# Substitutions in a minibinder against TsaE

## The starting design

The target was the bacterial tRNA threonylcarbamoyladenosine biosynthesis protein TsaE, and the binder was a 92-residue miniprotein. Every structure, gain, loss and tie described here was computed rather than measured.

Target sequence: MEERSIQIVTRSAKQTEEIGRLLGGLAEPGDLYLLVGELGAGKTTLARGIARGLGIEGYLTSPTFTLVNEYEGRLPFYHIDLYRLEGLGEVMDLGFEEYLSGRGVTAIEWPEKAEGLLPESYLLISLDAPSVNRRRIDFRAEGARYEELMDQLARRLKS

Starting binder sequence: NLNYTVELVDEGKAFEITVESDAEDDDDGGKVPLIMPIPPSGEDQTKENQQEYLEKMEKFFDKVDKFEEKNPDKAKELDELIDALFIYIFNR

Predicted complex (target, then binder):
Amino acid sequence: MEERSIQIVTRSAKQTEEIGRLLGGLAEPGDLYLLVGELGAGKTTLARGIARGLGIEGYLTSPTFTLVNEYEGRLPFYHIDLYRLEGLGEVMDLGFEEYLSGRGVTAIEWPEKAEGLLPESYLLISLDAPSVNRRRIDFRAEGARYEELMDQLARRLKS
Amino acid sequence: NLNYTVELVDEGKAFEITVESDAEDDDDGGKVPLIMPIPPSGEDQTKENQQEYLEKMEKFFDKVDKFEEKNPDKAKELDELIDALFIYIFNR
Repeated sequence: MEERSIQIVTRSAKQTEEIGRLLGGLAEPGDLYLLVGELGAGKTTLARGIARGLGIEGYLTSPTFTLVNEYEGRLPFYHIDLYRLEGLGEVMDLGFEEYLSGRGVTAIEWPEKAEGLLPESYLLISLDAPSVNRRRIDFRAEGARYEELMDQLARRLKS
Repeated sequence: NLNYTVELVDEGKAFEITVESDAEDDDDGGKVPLIMPIPPSGEDQTKENQQEYLEKMEKFFDKVDKFEEKNPDKAKELDELIDALFIYIFNR
């Protein structure tokens, strides 16, 4: 009986943000969240929730053009979108390892663009949109920190 | 405008939301029960109970979708109620 995967179904952006808020409330320095899913699957909505859980107020804009948006809450929050990058060279030129080694929380959209450059430990968050108003969110831990985070998240889903 | 009641049922494991349908001049008086599960708590947080919750939640959302297709003028208010209950559950 392994508890290394959690699945949640939501029916609105507000619900998806709330799940993100729970995660952000559990975040610790150095946390890395990889957000995978097709365009429109809710990755930015979830990231907005994570920011709320870190105490960041206001409107978060997508980092598609800026590549990295930085915020300051309970911890620094780095929201990265690799969608427009066309190779590992451009990803390396971004210099994002500074964010990964810091005391902040990093959420990366389209992390497959950085395959081979990421740490071995992270939380994988997969989003799927089976219908226009339905989202399925799947959490999978890679590494001891994220197994602990999954246990914490499961406990918070019940409070 | 949406007419509804909310009741805690199944020994505290679900909310029963009874909503009034505009297509209701039928046999049940137009009252439609929507059963929103509450996630398993504490010692009940097993893999089997999590899967059951997920299945019940998907069925609940299917019923909400069906009600809103028949009652589009009530959809916004029902969505707001469900969002509020969702948030209440996860902020306790």

Two binder helices formed most of the interface. Along the first, L54 and F61 lay against the target strand spanning Q7 to T10, while E58, D62, D65 and E68 paired with a cluster of target arginines: R11, R134 and R136.

On the binder's second helix, D79 also paired with target R11, and D83 hydrogen-bonded to target S12 and Q15. Binder F86 and F90 covered a largely hydrophobic surface including target I19, L22 and L157. Binder loops reached toward the target's C-terminus.

## Mutant 1: P39->V and D65->A

The predicted effect of P39->V with D65->A on binding was severely detrimental, and the mutant could not be placed reliably. Binder P39, in a loop, had only grazed target L157, whereas D65 had formed salt bridges with target R11 and R134. Losing that charge was a plausible cause, although replacing proline could also have loosened the loop.

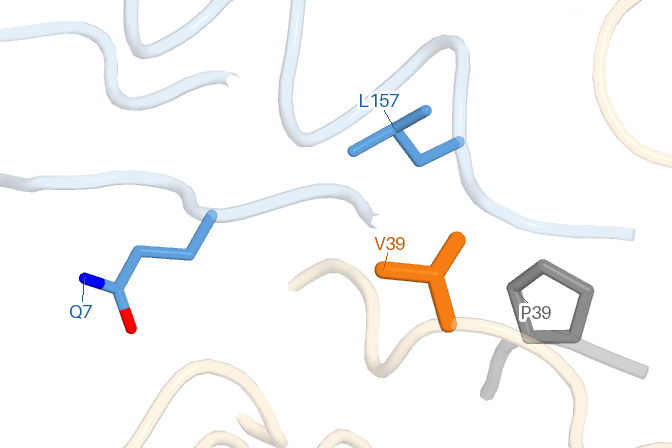
P39->V is shown near target Q7 and L157, with the old side chain gray, the new one orange and target residues blue. In every panel, a dashed line is a polar contact in that particular model; the discussion ignores those that don't recur across predictions.

## Mutant 2: D83->S

Next to the incumbent, still the starting design, the D83->S mutant was predicted to bind far worse, with no dependable pose. Aspartate had hydrogen-bonded to target S12 and Q15 and rested against K14. Serine can form hydrogen bonds too, but probably lacked the reach or charge this site favored.

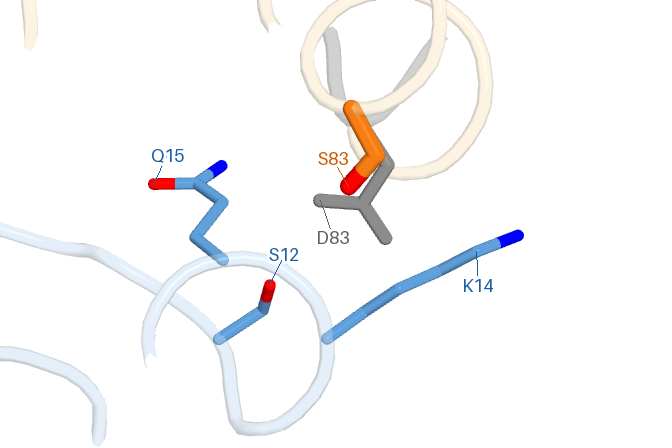
D83->S is overlaid on the earlier pose beside target S12, K14 and Q15.

## Mutant 3: F61->D, D79->E and F86->W

With F61->D, D79->E and F86->W, modelled engagement of the target waned sharply. The substitutions removed a ring from beside target V9, lengthened an acid paired with target R11, and enlarged the ring against target I19. No trustworthy pose emerged, and their effects could not be separated.

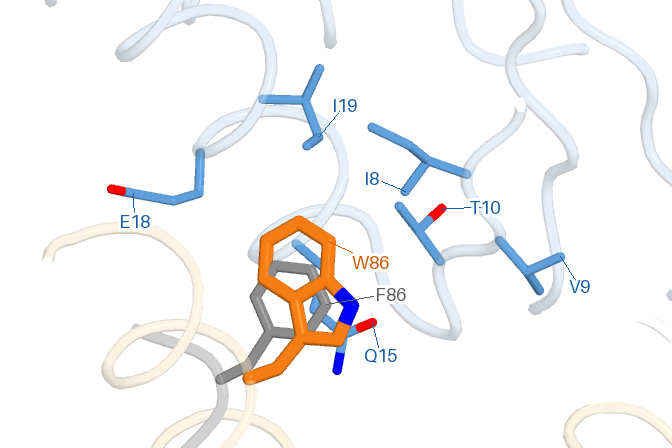
F86->W is shown with target T10, Q15, E18 and I19.

## Mutant 4: F86->L and R92->L

The computed verdict on F86->L with R92->L was strongly detrimental, and the binder's placement became uncertain. Leucine may have underfilled the space F86 occupied among target T10, Q15, E18 and I19. The binder's terminal R92, which had touched target S159, could also have mattered.

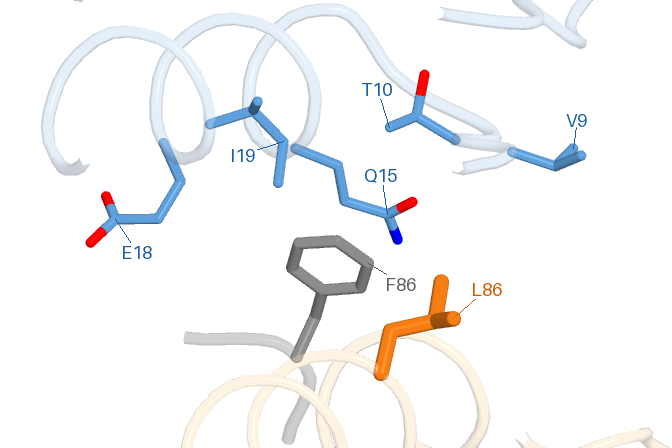
F86->L appears among target V9, T10, Q15, E18 and I19.

## Mutant 5: D79->K and D83->H

Together, D79->K and D83->H had a very unfavorable effect on predicted binding, leaving no credible pose. Lysine reversed a charge facing target R11, while histidine displaced the carboxylate serving target S12 and Q15. Either could have hurt, and the earlier serine had already shown binder position 83 to be sensitive.

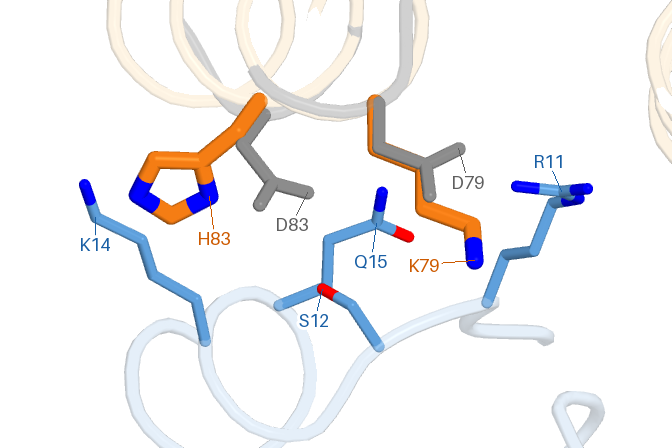
D79->K and D83->H are overlaid on the earlier pose near target R11, S12, K14 and Q15.

## Mutant 6: L54->A and R92->Y

Compared with the incumbent, the mutant carrying L54->A and R92->Y was expected to bind worse. Its pose was unresolved, but alanine presumably gave up much of leucine's packing against target Q7 and I8. The contribution of the terminal tyrosine remained unknown.

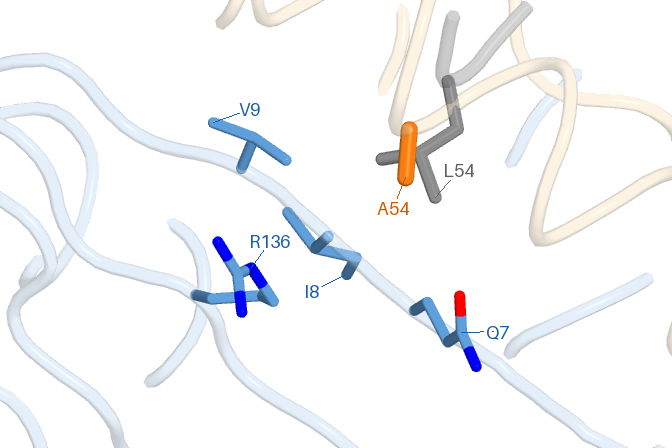
L54->A is shown beside target Q7, I8, V9 and R136.

## Mutant 7: Q45->L and F61->N

Predicted engagement intensified greatly with Q45->L and F61->N, and this mutant became the incumbent. In the binder's loop, position 45 exchanged a hydrogen bond to the backbone of target A154 for hydrophobic packing against target I6. On the first helix, N61 gave up phenylalanine's contacts with target V9 and T10 but hydrogen-bonded to R11 and, through its own backbone, R134. A small amide plausibly suited those arginines better.

Elsewhere, binder S41, Q50 and Y53 gained hydrogen bonds to the target backbone, while binder E58, E68 and D79 lost their salt bridges. The interface had apparently resettled, and neither substitution could be credited alone.

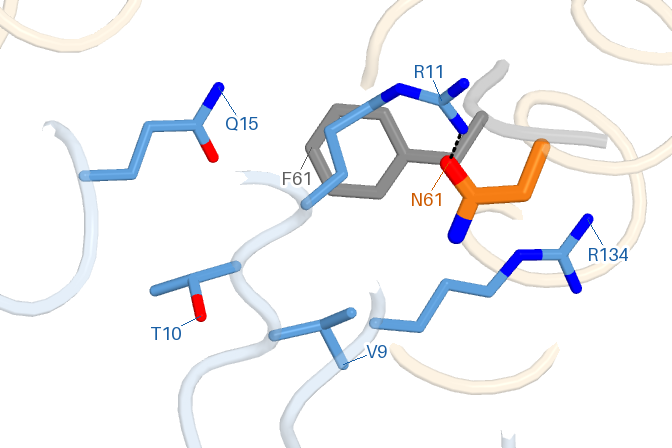
F61->N is shown with target V9, T10, R11 and R134.

## Mutant 8: L54->V and F86->M

L54->V with F86->M was judged highly detrimental to predicted binding. Binder V54 kept contact with target Q7 and added V9 and R136. However, M86 touched only target Q15, where phenylalanine had also reached I8, T10, E18 and I19. A flexible chain seemed a poor replacement for a broad ring.

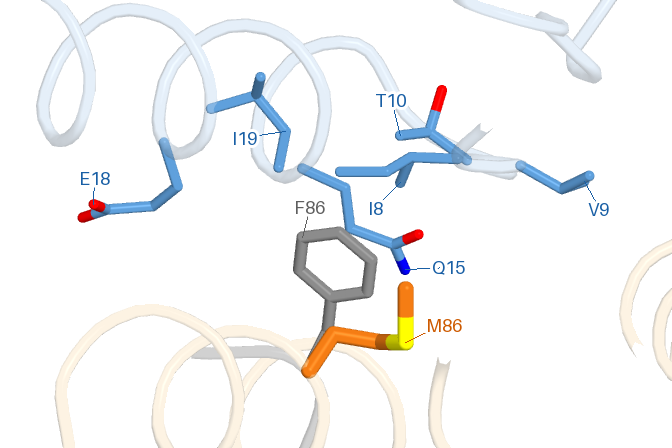
F86->M appears among target I8, T10, Q15, E18 and I19.

## Mutant 9: V64->A

The computed effect of V64->A on binding was neutral, and the substitution was not kept. Shortening this first-helix side chain removed most of its packing against target R11. Binder N61 and E68 gained polar contacts with that arginine, perhaps compensating, while binder S41 lost a hydrogen bond.

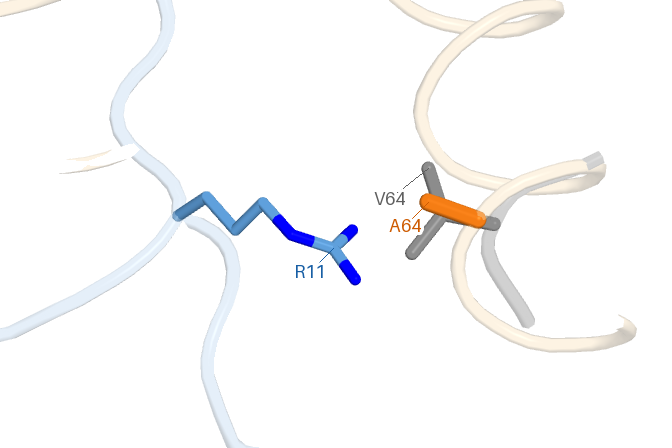
V64->A is shown beside target R11.

## Mutant 10: D79->E, I87->F and N91->D

Against the incumbent, the mutant with D79->E, I87->F and N91->D was predicted to bind worse. Binder E79 gained a salt bridge to target R11, and F87 retained isoleucine's contacts with target K14 and E18. In the binder's tail, however, D91 lost asparagine's hydrogen bonds to target E18 and R21, possibly because the glutamate repelled it. Binder D62 also lost its salt bridge to target R134.

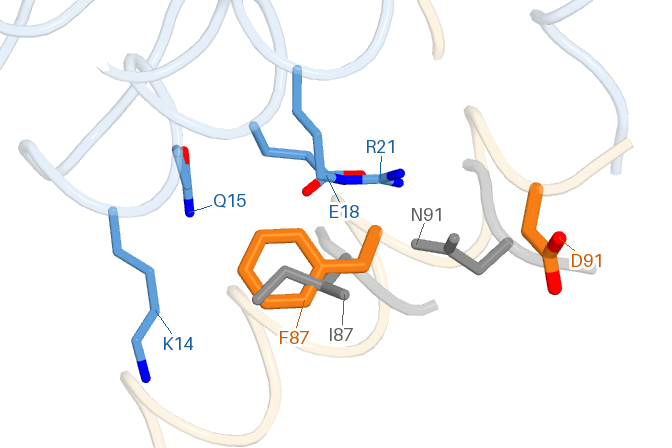
I87->F and N91->D are shown with target K14, Q15, E18 and R21.

## Mutant 11: K47->R, I87->L and F90->L

Modelled engagement waned with K47->R, I87->L and F90->L. On the first helix, R47 lost lysine's salt bridge to target E2. On the second, L87 no longer reached target K14, and L90 exchanged target L157 for E18 while keeping I19. Preserving charge or hydrophobicity had not preserved the contacts.

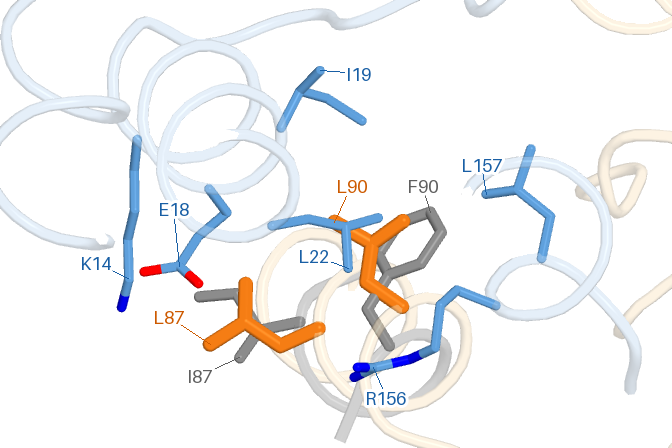
I87->L and F90->L appear near target K14, E18, I19 and L157.

## Mutant 12: F86->L and I89->V

For F86->L with I89->V, the computed verdict was a large loss, without a reliable pose. Binder I89 had merely brushed target L157, whereas F86 had spanned the target's strand and helix. Suspicion again fell on removing the ring, although position 86 was never changed alone.

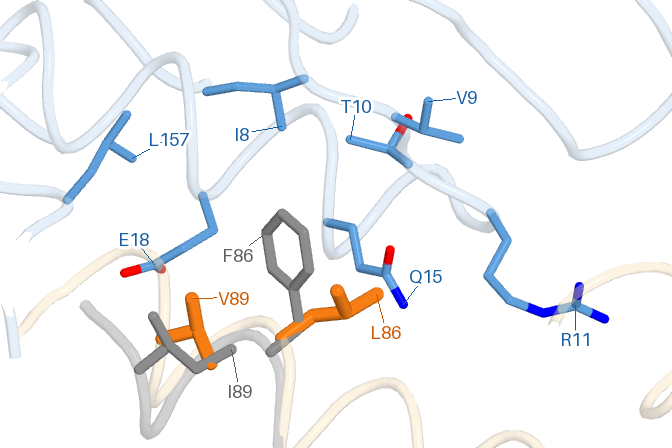
F86->L and I89->V are overlaid on the earlier pose near target I8, T10, Q15, E18 and L157.

## Mutant 13: G42->A

The effect of G42->A on predicted binding was favorable, and it was carried forward. Glycine in this binder loop had scarcely reached target A154, but alanine packed against it. Binder E43 gained a salt bridge to target K158, while binder S41 and Q50 lost hydrogen bonds to the target backbone. The added methyl may have filled a small gap or steadied the loop.

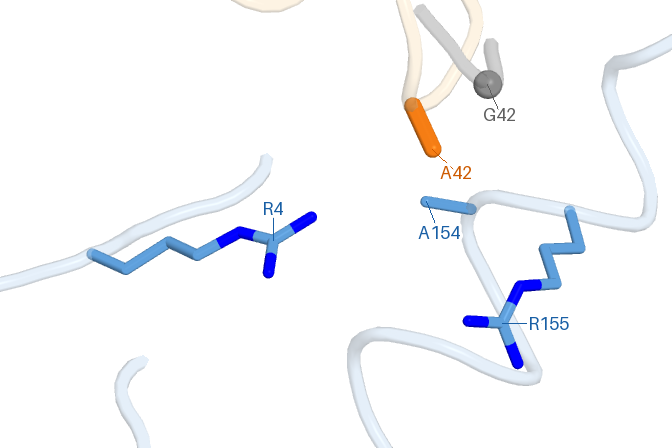
G42->A is shown with target R4, A154 and R155.

## Mutant 14: N91->Y

Next to the new incumbent, the N91->Y mutant was expected to bind worse. Asparagine's hydrogen bonds to target E18 and R21 gave way to glancing contacts. An amide can both donate and accept hydrogen bonds, and the bulky phenol apparently could not reproduce that geometry.

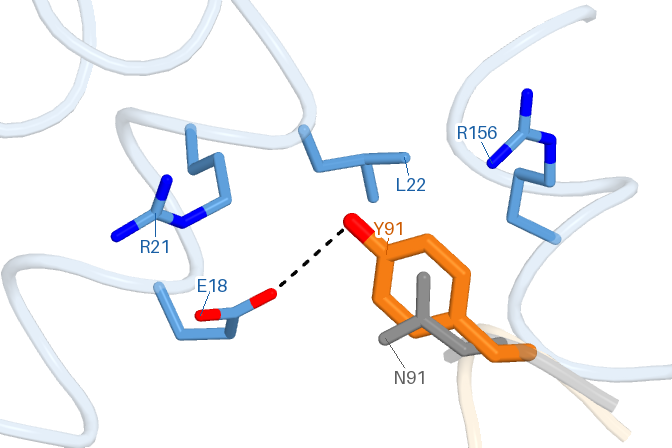
N91->Y appears beside target E18, R21, L22 and R156.

## Mutant 15: A42->L and Q50->N

Computed engagement fell steeply with A42->L and Q50->N, and no convincing pose remained. Leucine may have been too large for alanine's place against target A154. Alternatively, shortening binder Q50 may have broken its hydrogen bond to the backbone of target Q7.

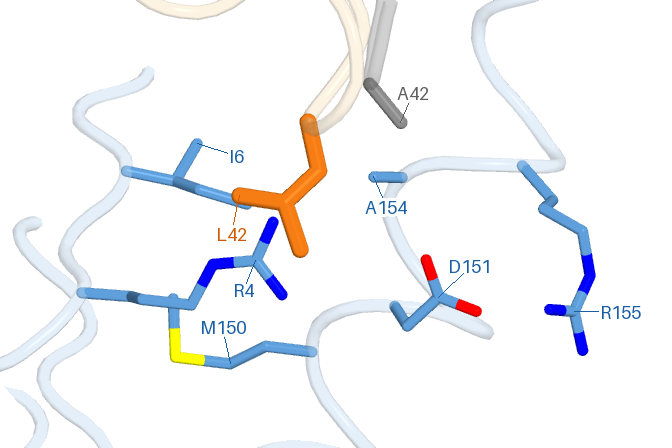
A42->L is shown among target R4, I6, D151, A154 and R155.

## Mutant 16: N91->I

The prediction for N91->I was strongly detrimental. Lacking a polar group for target E18 and R21, isoleucine made no lasting contact. Farther away, binder Y53 lost its hold on target I8 and V9, suggesting that the disturbance spread beyond the tail.

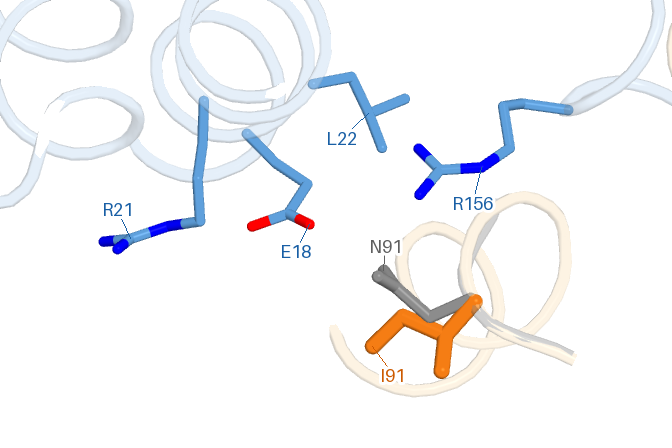
N91->I is shown near target E18, R21, L22 and R156.

## Mutant 17: L45->M, I82->K and F90->W

The modelled effect of L45->M, I82->K and F90->W on binding was very unfavorable. Binder W90 kept phenylalanine's contacts and added target L153, but M45 lost leucine's packing against target I6. On the second helix, K82 put a positive charge beside target R11, where isoleucine had packed. Repulsion and lost packing plausibly outweighed any benefit from the larger ring.

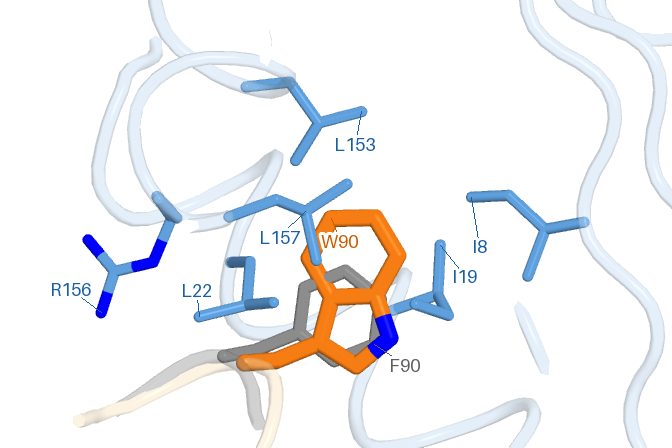
F90->W appears among target I8, I19, L22, L153 and L157.

## Mutant 18: S41->G, D73->K and R92->P

Relative to the incumbent, the mutant with S41->G, D73->K and R92->P was predicted to bind better, and it was kept. Binder G41 gave up serine's packing against target L157 and K158, P92 lost contact with target S159, and position 73 had no steady target contact before or after. Binder P39 newly reached target I8, perhaps because glycine let the loop settle, but the contacts did not clearly explain the gain.

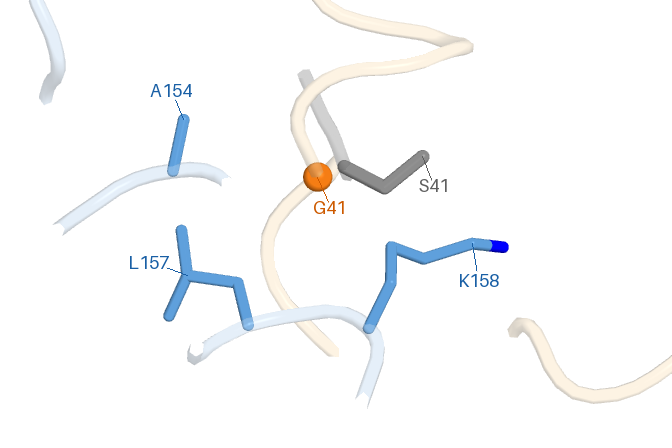
S41->G is shown with target A154, L157 and K158.

## The final design

The best design carried S41->G, G42->A, Q45->L, F61->N, D73->K and R92->P. It was predicted to bind far better than the start, with a confidently modelled interface.

Final binder sequence: NLNYTVELVDEGKAFEITVESDAEDDDDGGKVPLIMPIPPGAEDLTKENQQEYLEKMEKFNDKVDKFEEKNPKKAKELDELIDALFIYIFNP

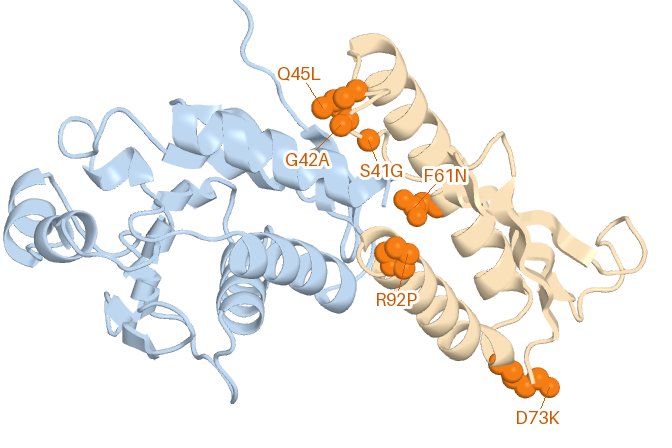
The final complex shows the target in pale blue and the binder in pale orange, with side chains that differ from the start as orange spheres.

## What TsaE wanted from a binder

On the binder's second helix and tail, the predictions favored aspartate at 83 for target S12 and Q15, and asparagine at 91 for target E18. Single substitutions supported both preferences. Combined substitutions pointed to phenylalanine at 86 and, more tentatively, at 90 to cover the surface around target I19.

On the first helix, the favored arrangement set N61, D62 and D65 against the target's arginines, with Y53 and L54 along its strand. Position 64 tolerated alanine. The binder's loop did best with a small alanine at 42 against target A154 and leucine at 45 against target I6, although L45 and N61 were only introduced together.

The predictions argued against replacing binder D83, F86 or N91 and, less directly, against bulk at 42 or positive charge near target R11. Extra salt bridges were no guarantee of improvement: the largest predicted gain shed some while adding hydrogen bonds to the target backbone.